Interviewer: What is the starting design, and how does it sit on its target?

Designer: It is a nanobody modelled against a mostly helical patch of bacterial NAD(P)H-dependent oxidoreductase subunit E. Structures here are predicted, and every verdict on binding is computed from them, not measured.

Interviewer: Here is the target: MSWNDSMIKQAKKIIKMYPQKRSAIGPLLHLAQSKDGYISDDSIAVISELVGITEVQVKSVSTFYSMYKQEPTGKYLLSVCKSISCEINNSKEIIDVVKDFTGLNNNETDENDLFTFEAVECIGACGGAPAMQINYETVEGLSSENTIKLCEWLKEEQPDVIIAEEMQDNFGGTKSFDWAIKDQSGTTGSVPGFQTFNTTKEKK

And the starting nanobody: EVQLVESGGGVVQPGGSLRLSCVASRIIGSKNIYAWYRQTPGNQRDWLATILRRGRTVYADSVKGRFTVSRDNAKNTVYLQMNSLRPEDTALYYCRDTGIFYWGQGTLVTVSS

A model of the two together, with the target as the first chain:
């Protein structure tokens, strides 16, 4: 799918935030993934043109980081931290619980396209381990019990919008850091804080 | 549609043991996740234990070490072994498959002297 004019405007705004265009590759890959649920060849081509680097270079970045998906994912991407700090806080048990709940191994999507599971390197939530992300929204301080409850909630309620604070309040434990500002726009795969040109109504 | 029928409840003295059974009517056991809950009058159902695919078990802190969940896939049956029972364990006990969104009648456990 080609990028529409709104996405191109967002992409150019993102690029302007960086002194060098190539520094925007990560945010642009997040934008591309928010559109398609994965990094398509069309998106690689658009990012290559906007940033001024080759498609092979964009592809190399997209395949190096596990957060960038090369194939469509399920409705909920379950990402459990496996870093050394998370291992110290028993993240292996959380990984095993999620695998045994979903029936999935690493990088698999279930037959109903509901869940995709991945074990990933930690990206800044080490003090709140064990931590998991659902569509890139973080929940910290997980136990085996609360992880099961969270997965059951996703399966039963199938919320269209994933909100980190809602999950933390209902299923999480001790947080490593309390973000005072909450993104009021829901997304499934966008970097937190990225605003779109969609028709979002007045916030309540 | 899968029906789950709980049984094995009864009256037992404090410190005693009971084994509850939950029989699935037609479900394929190894792909299913089963959980035990209990409820006292006027309260929400409390989660007690879950047995996941491949047999991993997880327990609520209130019953850990006293209750054991197990399954027999050939019989489509899930068990809850309850040991060291206390009066506060008196409740109606329910079994649930995560793919089922309704509750059965449960089985009553009364712990009293």
């Amino acid at each position: 799918m080609s990028w529409n004019d709104s996405m191109i405007k967002q992409a150019k705004k993102i690029i302007k935030m960086y002194p060098q265009k190539r520094s925007a590759i990560g945010p642009l890959l997040h934008l591309a993934q928010s559109k398609d649920g994965y990094i398509s060849d069309d998106s690689i081509a658009v990012i290559s043109e906007l940033v001024g680097i080759t498609e092979v270079q964009v592809k190399s970045v997209s395949t190096f980081y596990s957060m960038y998906k090369q194939e469509p994912t399920g409705k909920y991407l379950l990402s459990v931290c496996k870093s050394i700090s998370c291992e110290i806080n028993n993240s292996k048990e959380i990984i095993d619980v999620v695998k045994d709940f979903t029936g999935l191994n690493n990088n698999e999507t279930d037959e109903n396209d509901l869940f995709t599971f991945e074990a990933v390197e930690c990206i800044g939530a080490c003090g709140g381990a064990p931590a998991m992300q659902i569509n890139y929204e973080t929940v910290e301080g997980l136990s085996s019990e609360n992880t099961i409850k969270l997965c059951e909630w996703l399966k039963e309620e199938q919320p269209d919008v994933i909100i980190a604070e809602e999950m933390q309040d209902n299923f999480g434990g001790t947080k490593s850091f309390d973000w005072a500002i909450k993104d009021q726009s829901g997304t499934t795969g966008s970097v937190p804080g990225f605003q779109t040109f969609n028709t979002t109504k007045e916030k309540k | 549609e899968v029906q789950l029928v709980e049984s094995g409840g009864g009256v037992v003295q404090p410190g005693g043991s009971l084994r509850l059974s939950c029989v699935a009517s037609r479900i394929i056991g190894s792909k299913n996740i089963y959980a035990w809950y209990r409820q006292t009058p006027g309260n929400q159902r409390d989660w007690l234990a879950t047995i996941l695919r491949r047999g991993r078990t997880v327990y609520a802190d209130s019953v850990k070490g006293r209750f054991t969940v197990s399954r027999d896939n050939a019989k489509n049956t899930v068990y809850l072994q309850m040991n060291s029972l206390r009066p506060e364990d008196t409740a109606l006990y329910y079994c649930r498959d995560t793919g089922i969104f309704y509750w059965g009648q449960g089985t009553l456990v009364t712990v009293s002297s």

Numbering each chain sequentially, which residues meet?

Designer: In the binder's CDR2, Leu52 lies against target Val97, Asp100, Phe101 and Ile148, while Arg53, Arg54 and Arg56 gather around target Asp100. The binder's Ile33, in CDR1, meets target Phe101, and its framework Trp47 rests on target Glu145. CDR3 reaches target Glu152, Lys155 and Glu156.

Interviewer: Take a binder mutant with lysine in place of Arg53, tryptophan in place of Arg56 and leucine in place of its own Phe101. How does it fare?

Designer: It is strongly disfavored relative to the start, and cannot be placed reliably. Arg53 hydrogen-bonds to the target backbone, and Arg56 forms salt bridges with target Asp96 and Asp100. Tryptophan cannot replace that charge, a plausible cost, though the changes are not separated.

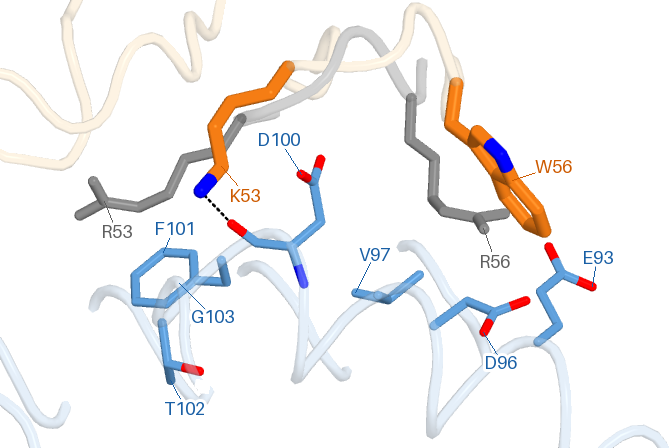
Lysine in place of Arg53 and tryptophan in place of Arg56 near target Asp96 and Asp100, with old side chains gray, new ones orange and target residues blue. These views use one predicted model apiece and draw its polar contacts as dashes; the discussion ignores those that don't recur across predictions.

Interviewer: What about arginine in place of Leu52?

Designer: The calculation disfavors it heavily. Leucine sits among the target's hydrophobic Val97, Phe101 and Ile148, where a long, charged side chain probably fits poorly. No dependable pose emerges.

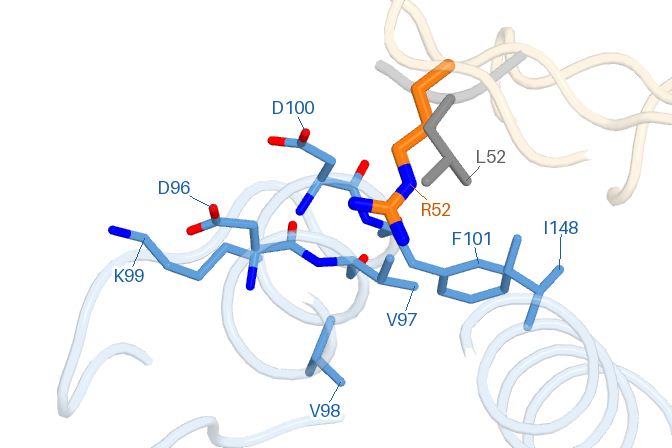
Arginine in place of Leu52, overlaid on the earlier pose beside target Val97, Phe101 and Ile148.

Interviewer: And histidine in place of Arg54, methionine in place of Val58 and serine in place of Gly99?

Designer: Strongly disfavored, with the binder's position left uncertain. Arg54 pairs with target Asp100, Val58 rests on target Ser144 and Ile148, and Gly99 grazes target Lys155. Mostly neutral histidine would weaken the ion pair, but any of these changes could contribute.

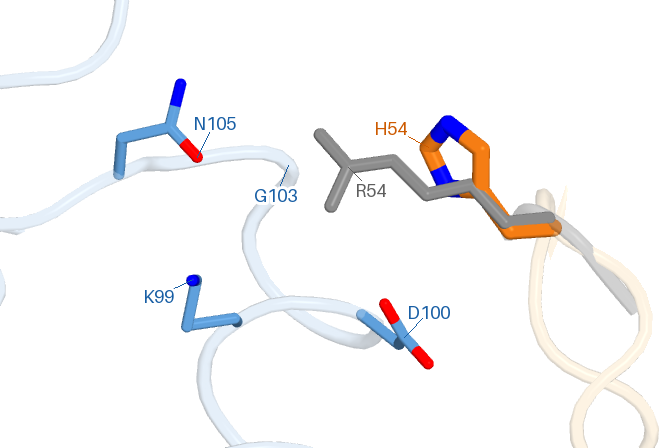
Histidine in place of Arg54, overlaid on the earlier pose near target Lys99 and Asp100.

Interviewer: Suppose the binder has asparagine in place of Lys31, methionine in place of Ile33 and leucine in place of Phe101.

Designer: The calculation favors this mutant, which becomes the current lead. Met33 keeps the contact with target Phe101, Leu101 keeps that with target Glu156, and Asn31 newly brushes target Lys155. Binder Gly99 gains a backbone hydrogen bond to that lysine, while Arg53 gains contact with target Gly103 but loses its backbone bond to target Asp100. Flexible methionine may suit the aromatic ring, but no single change can take the credit.

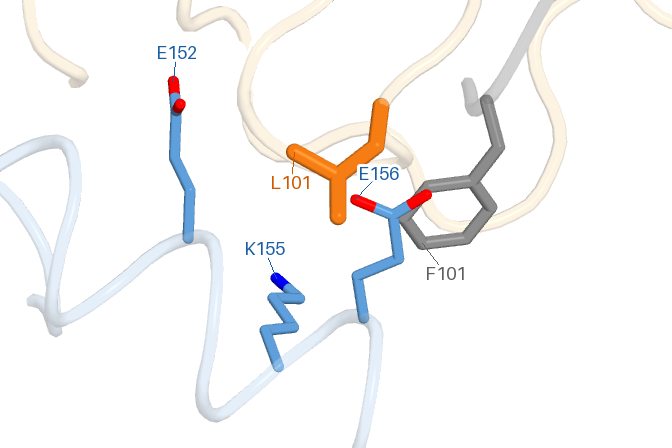
Leucine in place of binder Phe101 near target Glu152, Lys155 and Glu156, with the old binder overlaid on the new pose.

Interviewer: What does phenylalanine in place of Tyr34 do?

Designer: It is favored, and joins the current lead. Neither side chain at this CDR1 position makes lasting contact with the target, so removing the hydroxyl presumably acts indirectly. Framework Tyr37 now hydrogen-bonds to target Glu152, and Arg53 regains its backbone bond with target Asp100.

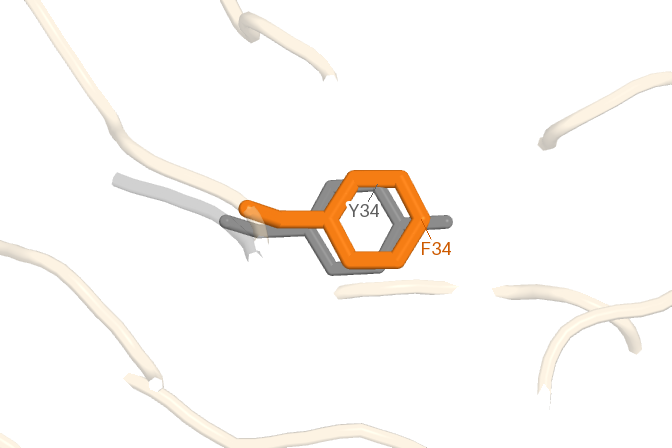
Phenylalanine in place of Tyr34, with no target residue close enough to draw.

Interviewer: How about asparagine in place of Thr50, tyrosine in place of Leu52 and asparagine in place of Arg96?

Designer: That combination is sharply disfavored and yields no trustworthy arrangement. Thr50 only skims the target, but Leu52 occupies the hydrophobic patch, and Arg96 in CDR3 forms a salt bridge with target Glu156. Tyrosine's bulk and the missing charge are both suspects.

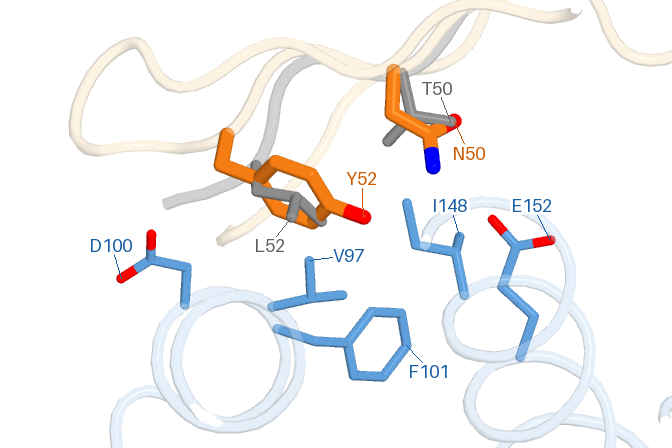
Tyrosine in place of Leu52 and asparagine in place of Thr50, overlaid on the earlier pose near target Phe101, Ile148 and Glu152.

Interviewer: And aspartate in place of Gly99?

Designer: This CDR3 change is favored by the calculation and carried forward. Both residues make the same backbone hydrogen bond to target Lys155, so the contacts do not explain the gain. A negative charge near that lysine may help, although no salt bridge appears.

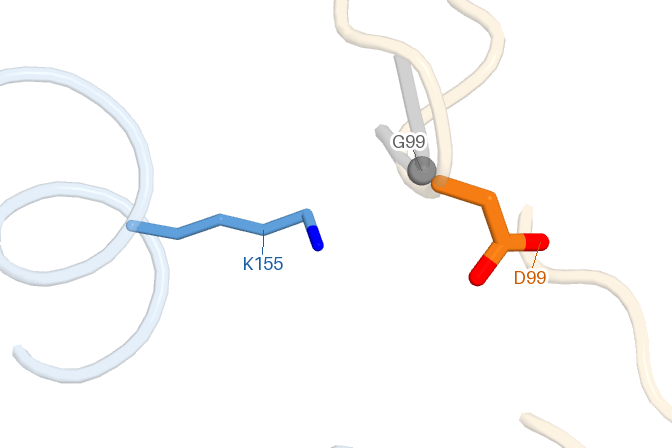
Aspartate in place of Gly99, beside target Lys155.

Interviewer: What happens with leucine in place of Thr50?

Designer: Against the current lead, it is heavily disfavored. Threonine lightly touches target Ile148 and Glu152. Its particular shape and hydroxyl may matter, but with no reliable pose for the mutant, that remains a guess.

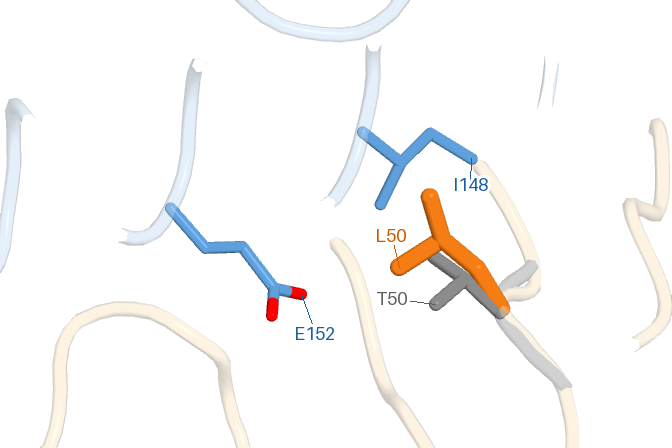
Leucine in place of Thr50, overlaid on the earlier pose near target Ile148 and Glu152.

Interviewer: Consider serine in place of Leu52, serine in place of Tyr59 and tyrosine in place of Arg96.

Designer: The calculation strongly disfavors them and finds no convincing placement. Tyr59 only grazes target Glu145. The likelier costs are a small polar residue at Leu52's hydrophobic patch and the loss of Arg96's charge opposite target Glu156.

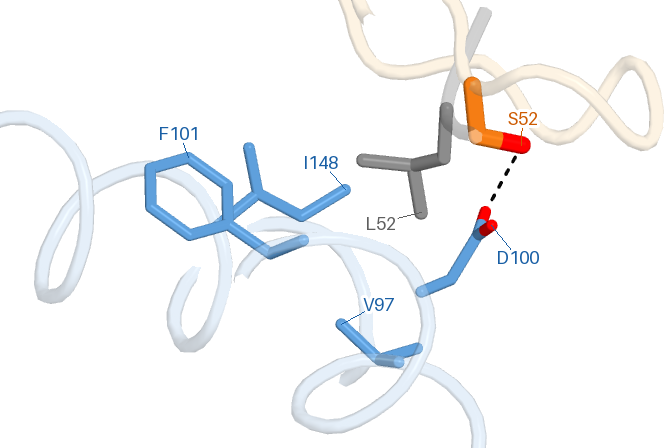
Serine in place of Leu52, with target Val97, Asp100, Phe101 and Ile148.

Interviewer: What of histidine in place of Arg54, lysine in place of Arg56 and aspartate in place of Leu101?

Designer: Disfavored by a wide margin, with the pose unresolved. Both arginines pair with target Asp100, and lysine keeps the charge but not arginine's hydrogen-bonding geometry. Leu101 lies against target Lys155 and Glu156, where the glutamate might repel aspartate. These effects cannot be untangled.

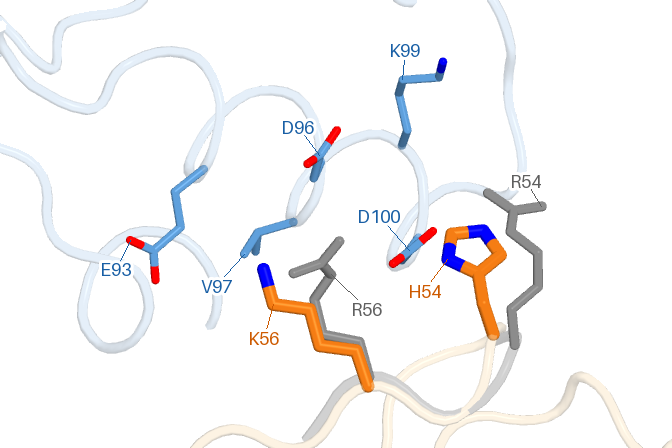
Histidine in place of Arg54 and lysine in place of Arg56, overlaid on the earlier pose near target Asp96 and Asp100.

Interviewer: And glutamate in place of Arg56, alone?

Designer: It is strongly disfavored. The salt bridges to target Asp96 and Asp100 vanish, along with packing against target Val97, and glutamate sits near the like-charged Asp100. Backbone hydrogen bonds rearrange around binder Arg53 and Arg54, apparently without compensating.

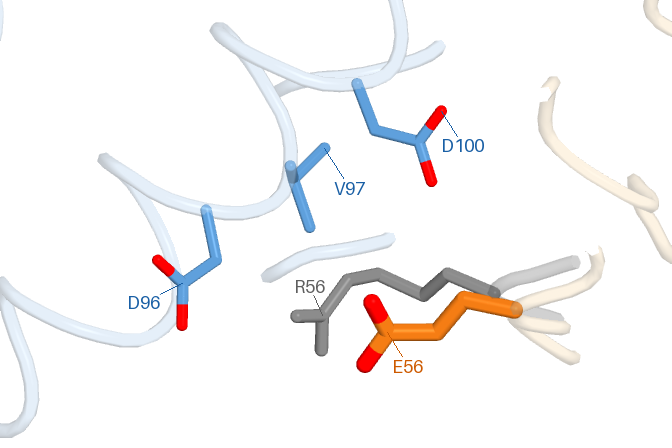
Glutamate in place of Arg56, with target Asp96, Val97 and Asp100.

Interviewer: How does leucine in place of Val58 compare?

Designer: The calculation disfavors it sharply. Leucine keeps valine's contacts with target Ser144 and Ile148 and even reaches target Val97, so lost contacts are not the explanation. Perhaps this spot needs valine's exact nonpolar shape.

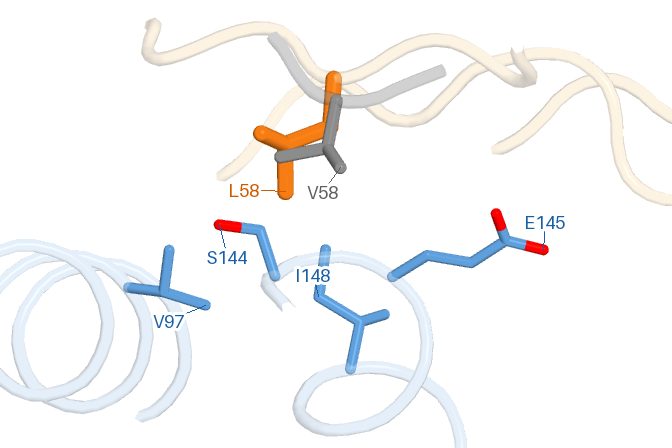
Leucine in place of Val58, with target Val97, Ser144 and Ile148.

Interviewer: What about serine in place of Thr50, threonine in place of Val58 and aspartate in place of Leu101?

Designer: This mutant is heavily disfavored, and its docking is uncertain. Serine removes a methyl group near target Ile148, threonine brings a hydroxyl toward that same residue, and aspartate adds negative charge by target Glu156. The combined loss of nonpolar surface may be responsible.

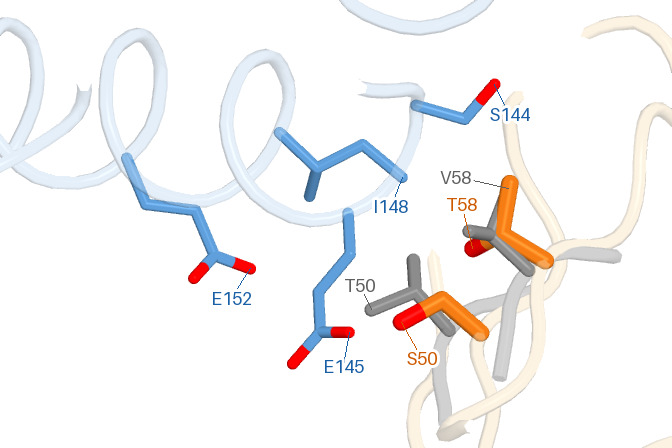
Serine in place of Thr50 and threonine in place of Val58, with target Ser144, Ile148 and Glu152.

Interviewer: And threonine in place of Arg53?

Designer: It is disfavored, though less severely. Threonine preserves the backbone pairing with target Asp100 and adds a hydrogen bond to that backbone, but loses the contact with target Thr102 and the bond to target Phe101's backbone. Binder Thr98 gains a backbone bond to target Lys155. Arginine's reach seems worth more than these additions.

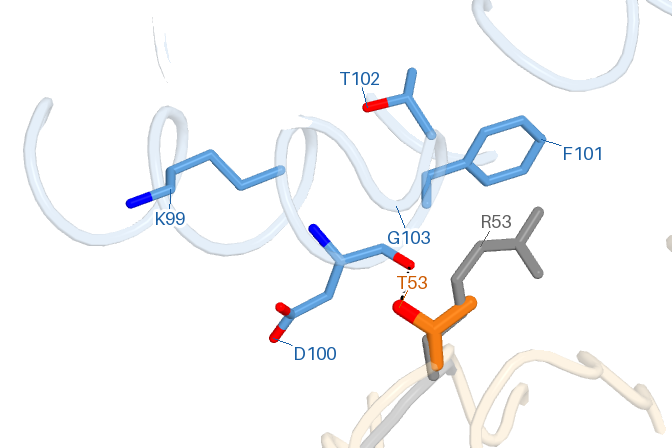
Threonine in place of Arg53, with target Asp100, Phe101 and Thr102.

Interviewer: Take asparagine in place of Arg53, aspartate in place of Arg54 and glutamine in place of Asp99.

Designer: Together they are strongly disfavored, leaving no credible pose. Asparagine shortens Arg53's reach, aspartate sets an acid where Arg54 pairs with target Asp100, and glutamine removes the charge near target Lys155. Each could hurt.

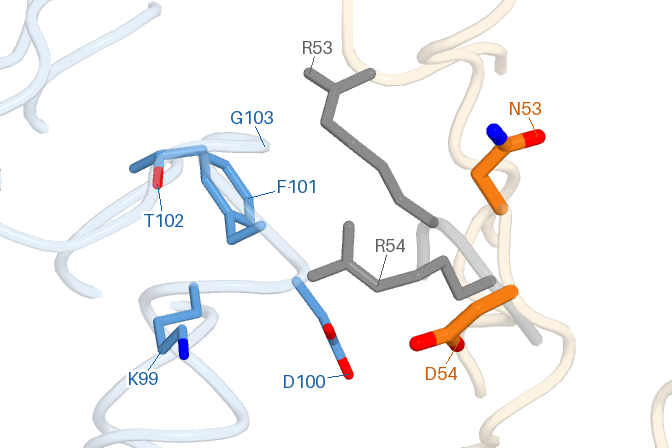
Asparagine in place of Arg53 and aspartate in place of Arg54, overlaid on the earlier pose near target Asp100 and Thr102.

Interviewer: What does alanine in place of Leu52 give?

Designer: A mutant the calculation heavily disfavors and cannot position with confidence. Alanine is nonpolar but probably too short to span target Val97, Phe101 and Ile148 as leucine does, suggesting that size matters alongside hydrophobicity.

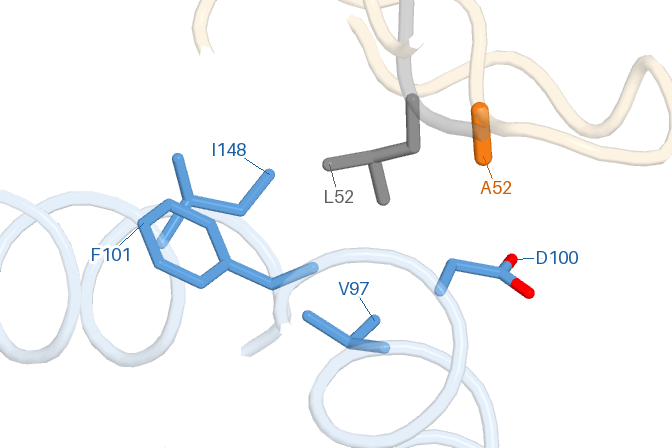
Alanine in place of Leu52, with target Val97, Phe101 and Ile148.

Interviewer: And serine in place of Arg54, isoleucine in place of Val58 and proline in place of Leu101?

Designer: Strongly disfavored, with no settled binding mode. Serine gives up the salt bridge to target Asp100, isoleucine adds bulk by target Ile148, and proline could distort CDR3 beside target Lys155 and Glu156. Their separate shares are unknown.

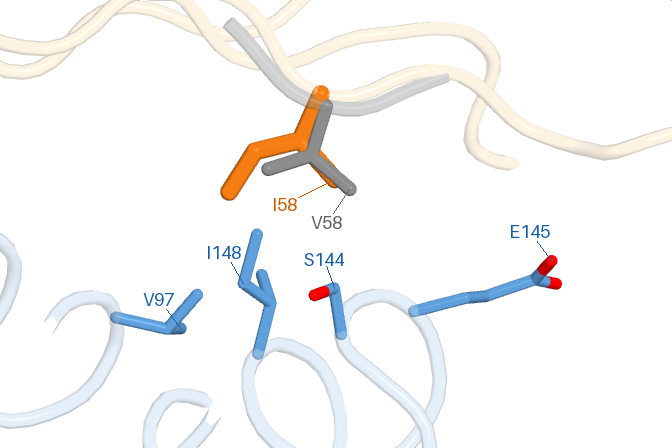
Isoleucine in place of Val58, overlaid on the earlier pose near target Val97, Ser144 and Ile148.

Interviewer: Which design comes out best overall?

Designer: This one: EVQLVESGGGVVQPGGSLRLSCVASRIIGSNNMFAWYRQTPGNQRDWLATILRRGRTVYADSVKGRFTVSRDNAKNTVYLQMNSLRPEDTALYYCRDTDILYWGQGTLVTVSS

It carries Asn31, Met33, Phe34, Asp99 and Leu101. The calculation strongly favors it over the start, although confidence in its predicted interface is moderate.

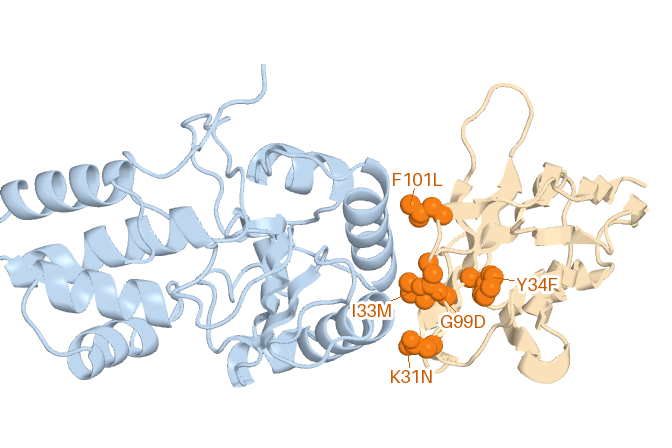
The whole final complex, with the target pale blue, the binder pale orange and side chains that differ from the start as orange spheres.

Interviewer: So what does this target want from a binder?

Designer: The predictions favor a closely fitted hydrophobic center bordered by complementary charges. In CDR2, that means Leu52 against target Val97, Phe101 and Ile148, compact Val58 nearby, and Thr50 left intact. They favor long Arg53 reaching the target backbone and positive Arg56 facing target Asp96 and Asp100. Binder Arg54 and Arg96 also form salt bridges, with target Asp100 and Glu156 respectively, though neither is changed alone.

The predicted gains come from CDR1 and CDR3: Phe34 away from the contact surface, acidic Asp99 near target Lys155, and Asn31 with nonpolar Met33 and Leu101 as a group. The predictions argue against shrinking or charging binder position 52, enlarging 50 or 58, shortening 53, or turning an acid toward the target's aspartates.